The target was Peptidase C39 domain-containing protein.

Target sequence: MALNIPESLASLESNCGVFAVWMVLQHHGVQVDVVELINVCRHDEGGTYTIALAVALKKLGFEVSFHSDEDPSISQSERMSYKEAKVLKIQTGPALSYQDIQAAIQNGKMVIVYYDTLEGIGNQSLIYSIDQNEICFFDSFEPMSAAVFEKQRQVEGICRQAIVIDDRNFQMYSSKLN

Starting antibody Fv, with each chain numbered sequentially: VH: EVKLLESGPGLVQPSQTLSLTCTVSGFSLTSFIISWVRQPPGKGLEWIAAIQEGGRTLYNSALKSRLSINRDTSKSQVFLKMNSLQTEDTAIYFCTRIDKLGGMDYWGPGTMVTVSS VL: DIQMTQSPPSLSASLGDKVTITCQASQDIFIKLAWYQQKPGKAPRQLIRYASSSALGTPSRFSGSGSGRDFSFSISNVASEDIASYYCLQYRRGLTFGAGTKLEIK

Predicted starting complex, target first:
């Protein structure tokens, strides 16, 4: 896979969520207007909400499911994305175990996860690889051990959020995102 | 404008401790990784150590027992300490910025360290 | 630890040639590979990031490709200002430079 990351995306503040969605599109060779991608992900200076990324992917033509622990602190912006998810019939469910995430990847799905980095910053990443011992993301500096990852996604406010993406039928008959 | 500038002692004696400072500007140390790379005269590049956005450290395994990297984010400074210097530690020492997606994107001009009696 | 095997250690080229330098990683590093140019007496300069993406200000005659373990760097239309040493860097697990390739012009 050859990547040509747009400068406007690479320099975007708090860009991890938008970058994760962009990587999903690159797996299918989709060229996208970065401004439009920023808008569909509902990015702002604080970054993105994981539910808004699931909504963005559904709008982009992917089949997605959203998985989370109960979140007692849903913001007004998140509530709007949860309402959109319901209208779009995005399947929702409880948080996935580490083994559930491995199984999804083994079954050909793509997975975006929300977790706290070891620097204490919330991050959304597309998984590059996962096994019983470690997980690696497209945007990570170092692999993370499975035990550390499980701890970091249980940090308060993270709610073990994940997006499972089924791209098996994507773009077979769809034109583009321009 | 992104800048990195190394400073250090120039000449040190064997068995002494090297202390280097990297002063940065144009970005926050809490947003980027800072790394040290050295190059002995006429030889290739060797990564030494890094300090990450949140303060976690990473060391070249061959040198780890002699190294310490720290920072003062309020002064925009990163410090490298290397104990038990030997003549083989003679090199130009570079400070670099690491972008976790892009690698070492900015470099200082380097500072020469000579370890000699 | 990840080892990086860079080839060749030196190259001699004529102006206008295309030259290719390779790096092989001992493990899968995905696309976490960059290419650097170092002119004599200067700090290295990044030319390629993410294995194939040009860094800011990189002339279009420089290109990179590869993923996983096998990576290539090419200079088309070699010019006199390209006299330098070239290094790959893996940054997936720790950081490891290749041994370097010295480019000379005949």
């Amino acid at each position: 896979m050859a990547l040509n990351i747009p400068e406007s995306l690479a320099s975007l503040e708090s860009n991890c969520g938008v970058f994760a969605v962009w990587m999903v599109l690159q797996h299918h060779g989709v060229q996208v207007d970065v401004v439009e991608l920023i808008n569909v992900c509902r990015h702002d200076e604080g970054g993105t909400y994981t539910i808004a990324l699931a909504v963005a992917l559904k709008k982009l033509g992917f089949e997605v499911s959203f998985h989370s622990d109960e979140d007692p602190s849903i913001s007004q912006s998140e509530r709007m994305s949860y309402k959109e998810a319901k209208v779009l019939k995005i399947q929702t469910g409880p948080a996935l175990s580490y083994q559930d995430i491995q199984a999804a990847i083994q079954n050909g799905k793509m997975v975006i996860v929300y977790y706290d980095t070891l620097e204490g910053i919330g991050n959304q990443s597309l998984i590059y690889s996962i096994d019983q011992n470690e997980i690696c993301f497209f945007d990570s500096f170092e692999p993370m051990s499975a035990a550390v990852f499980e701890k970091q996604r249980q940090v308060e406010g993270i709610c073990r959020q994940a997006i499972v993406i089924d791209d098996r039928n994507f773009q077979m008959y769809s034109s583009k995102l321009n | 404008e992104v800048k990195l500038l190394e400073s250090g002692p120039g000449l040190v004696q064997p068995s002494q401790t090297l202390s280097l400072t990297c002063t940065v500007s144009g970005f926050s140390l809490t947003s980027f990784i800072i790394s040290w790379v050295r190059q002995p005269p006429g030889k290739g590049l060797e990564w030494i150590a890094a300090i990450q956005e949140g303060g976690r450290t990473l060391y070249n395994s061959a040198l780890k027992s002699r190294l310490s990297i720290n920072r003062d984010t309020s002064k925009s400074q990163v410090f490298l300490k290397m104990n038990s210097l030997q003549t083989e530690d003679t090199a130009i020492y570079f400070c670099t910025r690491i972008d976790k997606l892009g690698g070492m994107d900015y470099w200082g001009p380097g500072t020469m360290v000579t370890v000699s009696s | 630890d990840i080892q990086m095997t860079q080839s060749p250690p030196s190259l001699s080229a004529s102006l206008g040639d295309k030259v290719t330098i390779t790096c092989q990683a001992s493990q899968d590093i995905f696309i976490k590979l960059a290419w650097y140019q170092q002119k004599p007496g200067k700090a290295p300069r990044q030319l390629i990031r993410y294995a194939s993406s040009s860094a800011l200000g990189t002339p279009s005659r420089f290109s990179g490709s590869g993923s996983g373990r096998d990576f290539s760097f090419s200079i088309s239309n070699v010019a006199s200002e390209d006299i330098a040493s070239y290094y790959c860097l893996q940054y997936r697990r720790g950081l490891t430079f290749g041994a370097g390739t010295k480019l000379e012009i005949k």

All structures and binding outcomes here were predicted by computer, and none was measured in an experiment.

## Design 1

The substitutions were heavy Q52Y, G103F and D105T. Q52 had rested against target F141, while G103 and D105 had made no consistent contact. The mutant looked like a step backward in predicted binding. It could not be placed reliably on the target, so the cause was unclear.

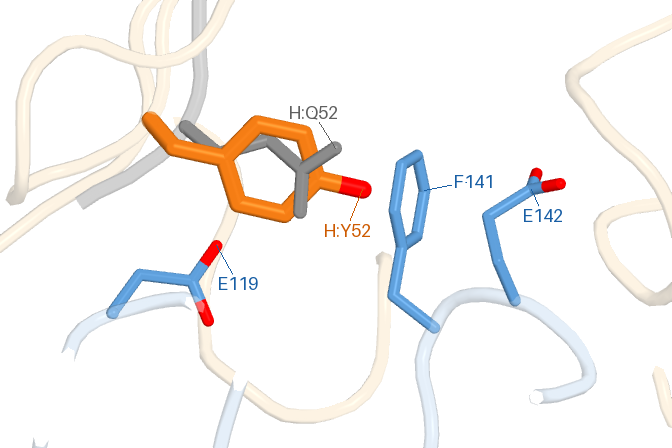
Heavy Q52Y, laid onto the parent's pose near target E119, F141 and E142, with the old side chain gray, the new one orange and the target blue. Only one of the repeated predictions is pictured each time, with dashes for its possible hydrogen bonds; the text counts only contacts that most of the models share.

## Design 2

Heavy K100S replaced a lysine lying against target F141. Light R93P replaced an arginine that paired with target E134 and touched P143. In silico, this was a major downgrade. No dependable pose emerged. Losing the salt bridge or stiffening the loop with proline may have hurt, but neither was separated from K100S.

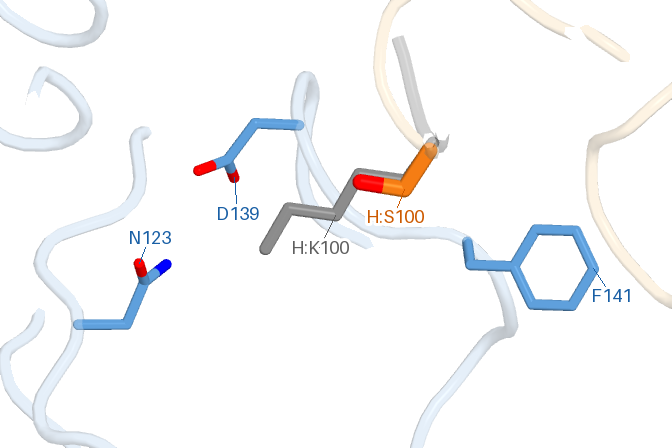
Heavy K100S, laid onto the parent's pose near target N123, D139 and F141.

## Design 3

This design combined heavy E53Y and K100M with light R92A. E53 had sat near the like-charged target E119, K100 against target F141, and R92 against target C136. The changes decreased predicted affinity. The pose was uncertain, and any relief of charge repulsion was apparently outweighed.

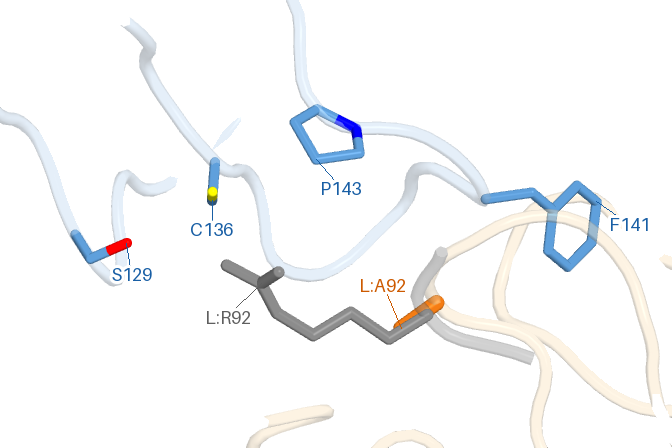
Light R92A with target S129, C136, F141 and P143.

## Design 4

Heavy S31R in CDR-H1 and G103I in CDR-H3 replaced small residues with no lasting hold on the target. The net result was improved predicted binding, and this design became the parent.

R31 formed a salt bridge with target E13, and I103 packed against the ring of target F141. Added charge pairing and hydrophobic burial were both plausible reasons. Heavy L101 also reached target A10, light Y50 reached target L3, and light K32 hydrogen-bonded to the target F137 backbone. Heavy K100 left F141, and target E119 lost both its clash of charge with heavy E53 and its salt bridge with heavy R56.

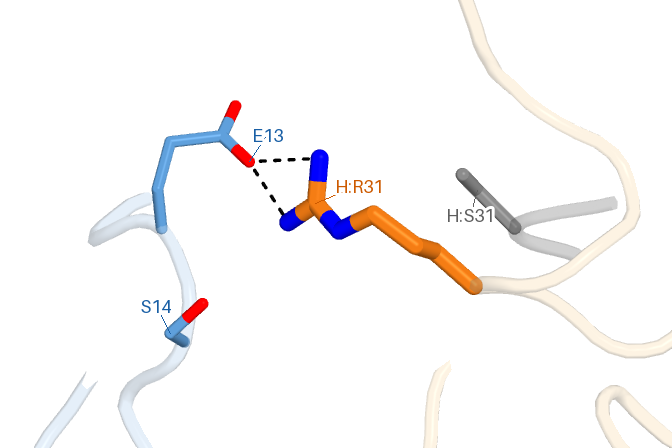
Heavy S31R with target E13 and S14.

## Design 5

Heavy I34V and L101G came with light I31L. Heavy I34 had no regular contact, L101 had covered target A10 and F19, and light I31 had touched target L3. The mutant looked like a long step backward in the predictions. Its placement was unresolved, though glycine may have left the hydrophobic patch under L101 bare.

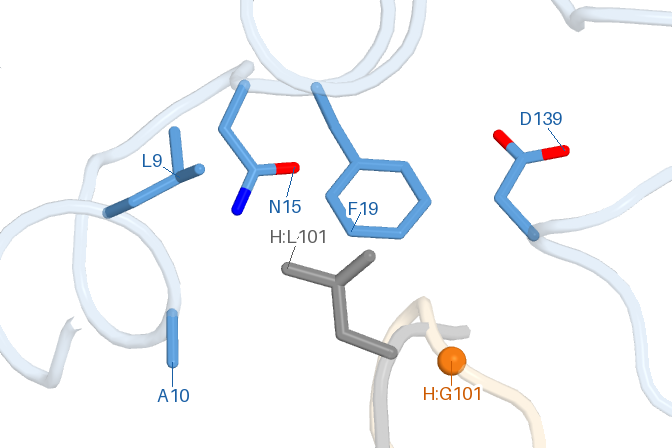
Heavy L101G, laid onto the parent's pose near target L9, A10, N15, F19 and D139.

## Design 6

Heavy Q52L and G54N, both in CDR-H2, were combined with light I31L. In this parent Q52 had no stable contact, G54 grazed target T117, L118 and E119, and light I31 lay on target L3. The computed result was an upgrade, and all three substitutions were carried forward.

L52 packed on target F141, N54 met target L118, and light L31 stayed on L3. Heavy L101 gained target D139, while light R92 lost target C136. Leucine probably suited the phenyl ring better than polar glutamine had, although its contribution was not isolated.

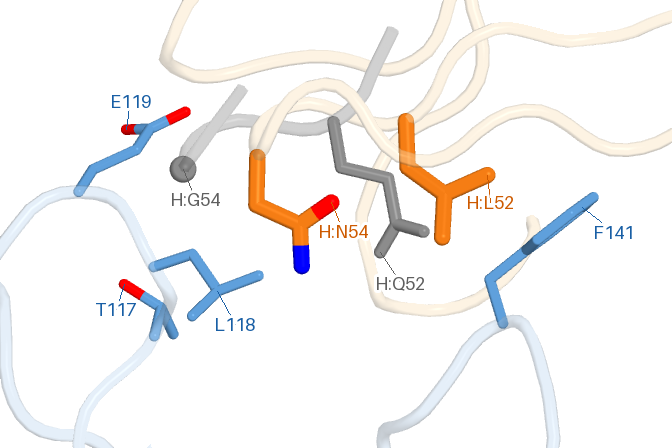
Heavy G54N and Q52L with target T117, L118, E119 and F141.

## Design 7

The substitutions were heavy F32Y, E53S and L101G. F32 had no persistent contact, E53 only brushed target E119, and L101 lay against target F19 and D139. Predicted affinity fell sharply. No trustworthy pose was found. As in design 5, removing the leucine without supplying bulk nearby was a possible cause.

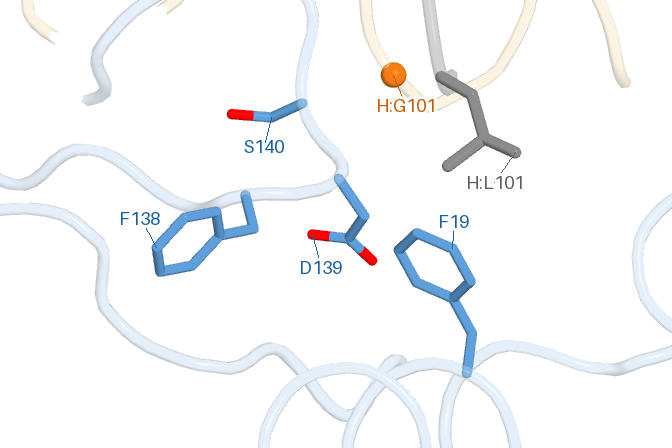
Heavy L101G with target F19, F138, D139 and S140.

## Design 8

Heavy N54F, D99Y and L101I altered residues that had, respectively, touched target L118, skimmed F141, and rested on F19 and D139. The upshot was poorer predicted binding.

The pose shifted. F54 met target E119 and I121, Y99 packed on target I5 and A10 and hydrogen-bonded to N15, and I101 reached target L3, I5, W22 and M23. These and other gains may not have repaid the losses: heavy K100's hydrogen bond to target N123, light K32's to the target S140 backbone, and light L31's packing on L3.

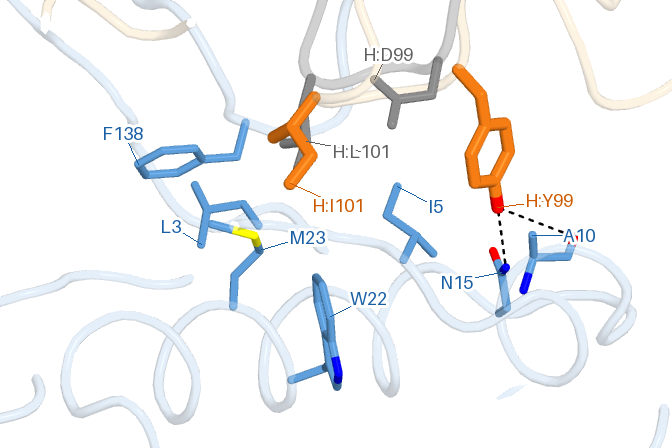
Heavy L101I and D99Y, with the parent laid onto the new pose, near target L3, I5, A10, N15, W22, M23 and F138.

## Design 9

This design carried light L56I, R93Q and G94T. L56 had touched target E7, R93 had paired with target E134, and the G94 backbone had hydrogen-bonded to target E142. The mutant looked much weaker in the model, and its pose was unreliable. Glutamine could not reproduce the salt bridge, and threonine may have disfavored a backbone shape open to glycine.

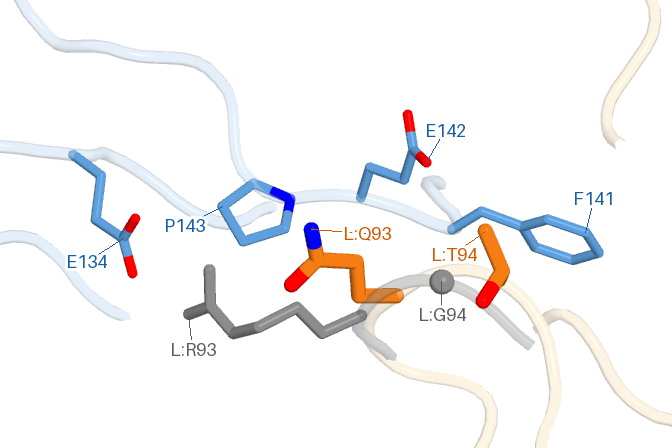
Light R93Q and G94T with target E134, F141, E142 and P143.

## Design 10

Heavy E53S and G102F were joined by light L95F. E53 had grazed target E119, G102 had no settled contact, and L95 had packed on target F141. The calculation showed a severe downgrade. No clear pose formed. Two added rings might have crowded the interface, but neither could be blamed individually.

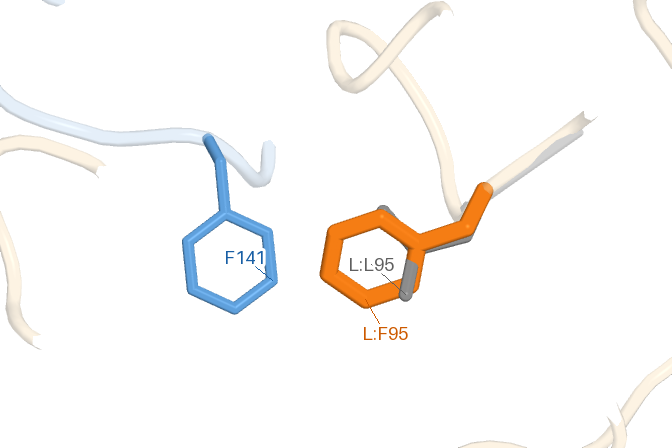
Light L95F with target F141.

## Design 11

Heavy L52Y and L58I came with light F30A. Both leucines had touched target F141, L58 had also met E142, and F30 had spanned target Y128 and F138. The changes greatly decreased predicted affinity.

Y52 and I58 kept those contacts, but A30 reached only Y128. Light R92 regained target C136, while heavy K100 lost target N123 and heavy L101 lost target D139. Lost aromatic packing at light 30 was one likely cost, and tyrosine at heavy 52 had also featured in design 1's decline.

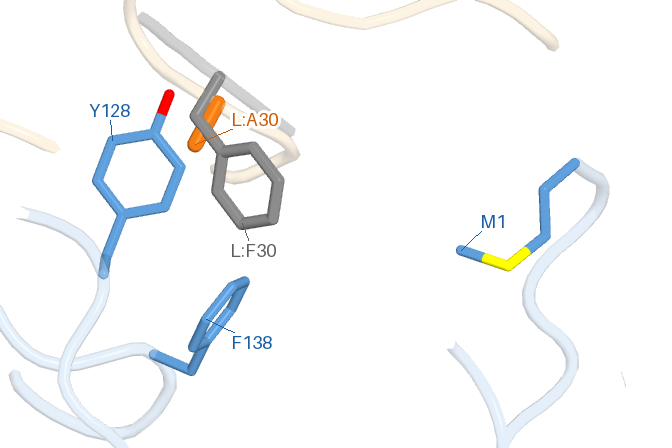
Light F30A with target M1, Y128 and F138.

## Design 12

The substitutions were heavy R31I and I98L and light Y50F. R31 had no consistent contact in this parent, and I98 lay on target F141. Y50 packed on target L3 and I5 and hydrogen-bonded to the F138 backbone. The result was much poorer predicted binding.

I31 merely brushed target E13, and L98 no longer held F141. F50 kept its packing but lacked the hydroxyl for the hydrogen bond. Even these conservative changes at heavy 98 and light 50 removed contacts, which probably contributed.

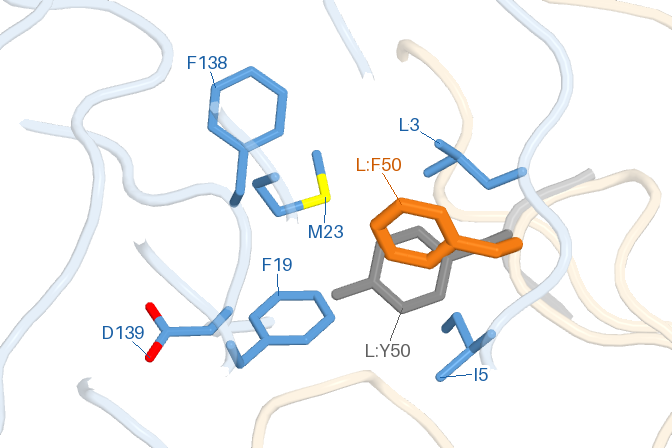
Light Y50F with target L3, I5, F19, M23, F138 and D139.

## Design 13

Heavy I33A trimmed a residue that had packed on target F141, and heavy L101G removed the side chain lying on target F19 and D139. The mutant looked like a large setback for predicted binding. It had no well-defined pose, plausibly because hydrophobic bulk was removed with nothing to replace it.

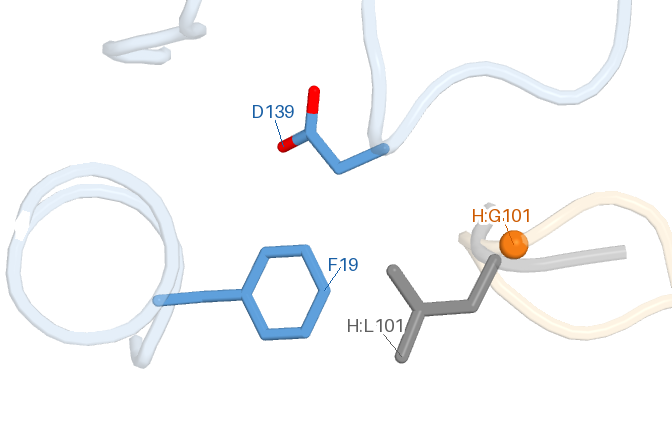
Heavy L101G, laid onto the parent's pose near target F19 and D139.

## Design 14

Heavy I33A and L101G were combined with heavy G102F. In the parent, I33 touched target F141, L101 touched target F19 and D139, and G102 had no steady partner. In silico, this was a major upgrade, and it became the parent.

G101 made a backbone-to-backbone hydrogen bond with target D139, and F102 packed on target I5 and A10. Heavy A33 and light L95 no longer held F141, but heavy I103 regained it, and light R92 returned to target C136.

Only G102F separated this from design 13, so it was decisive in this background. Yet it had not rescued design 10, which retained I33 and L101 and carried other substitutions. The likely reading was that glycine at 101 let the loop approach the target and made room for the ring, which replaced the missing hydrophobic contact.

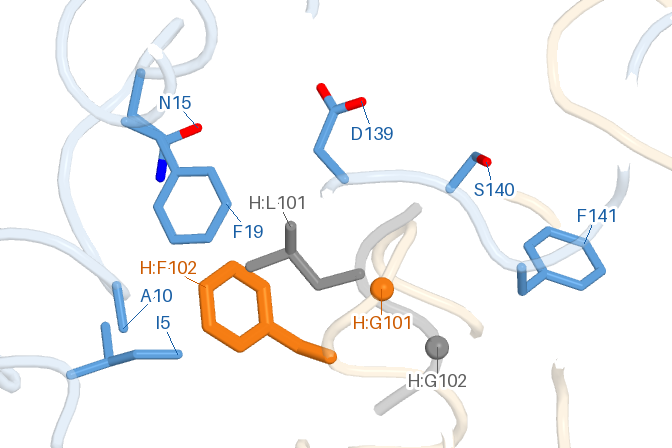
Heavy L101G and G102F with target I5, A10, N15, F19, D139, S140 and F141.

## Design 15

Heavy R56Y came with light L56V and Y91M. R56 had skirted target E142 and P143, L56 had touched target E7, and Y91 had packed on target F141. Predicted affinity dropped steeply. With no credible pose the cause remained open, though losing an aromatic neighbor of F141 was a candidate.

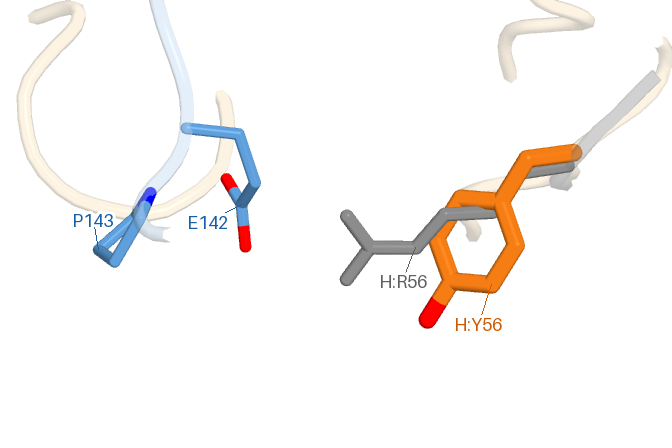
Heavy R56Y, laid onto the parent's pose near target E142 and P143.

## What the predictions favored

Design 14 was the best, with a confidently modelled interface and far better predicted binding than the start. It carried heavy S31R, I33A, Q52L, G54N, L101G, G102F and G103I, plus light I31L.

Final sequence: VH: EVKLLESGPGLVQPSQTLSLTCTVSGFSLTRFAISWVRQPPGKGLEWIAAILENGRTLYNSALKSRLSINRDTSKSQVFLKMNSLQTEDTAIYFCTRIDKGFIMDYWGPGTMVTVSS VL: DIQMTQSPPSLSASLGDKVTITCQASQDIFLKLAWYQQKPGKAPRQLIRYASSSALGTPSRFSGSGSGRDFSFSISNVASEDIASYYCLQYRRGLTFGAGTKLEIK

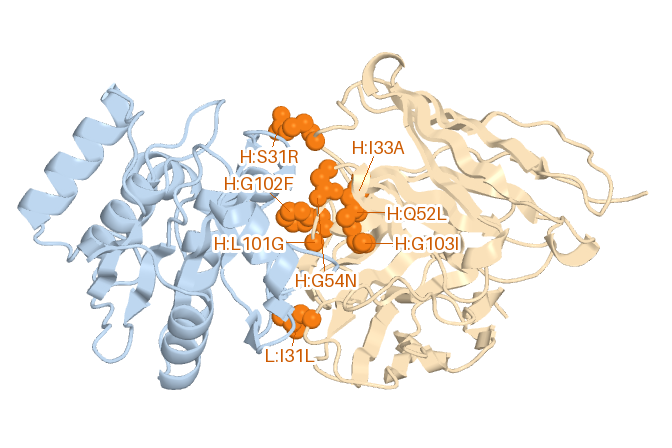
The final complex, with the target pale blue, the binder pale orange and side chains that differ from the start as orange spheres.

The predictions favored surrounding target F141 with hydrophobic side chains: heavy L52, L58, I98 and I103, and light Y91. The target's N-terminal patch of L3, I5 and A10 suited heavy F102, with glycine before it, alongside light L31 and Y50. Light F30 supplied a ring against target Y128 and F138.

Exposed target backbone called for hydrogen-bond partners, supplied by light K32 at F137 and S140, light Y50 at F138, heavy G101 at D139, light G94 at E142, and light S52 and S53 at L3 and I5. Arginines matched the acidic residues, with heavy R31 at target E13, light R49 at E7 and light R93 at E134. Heavy K100 hydrogen-bonded to target N123.

Most substitutions were tested in groups, so the cautions were tentative. The predictions argued against heavy L101G without F102, tyrosine at heavy 52, shrinking light F30, removing the light Y50 hydroxyl, and replacing light R93.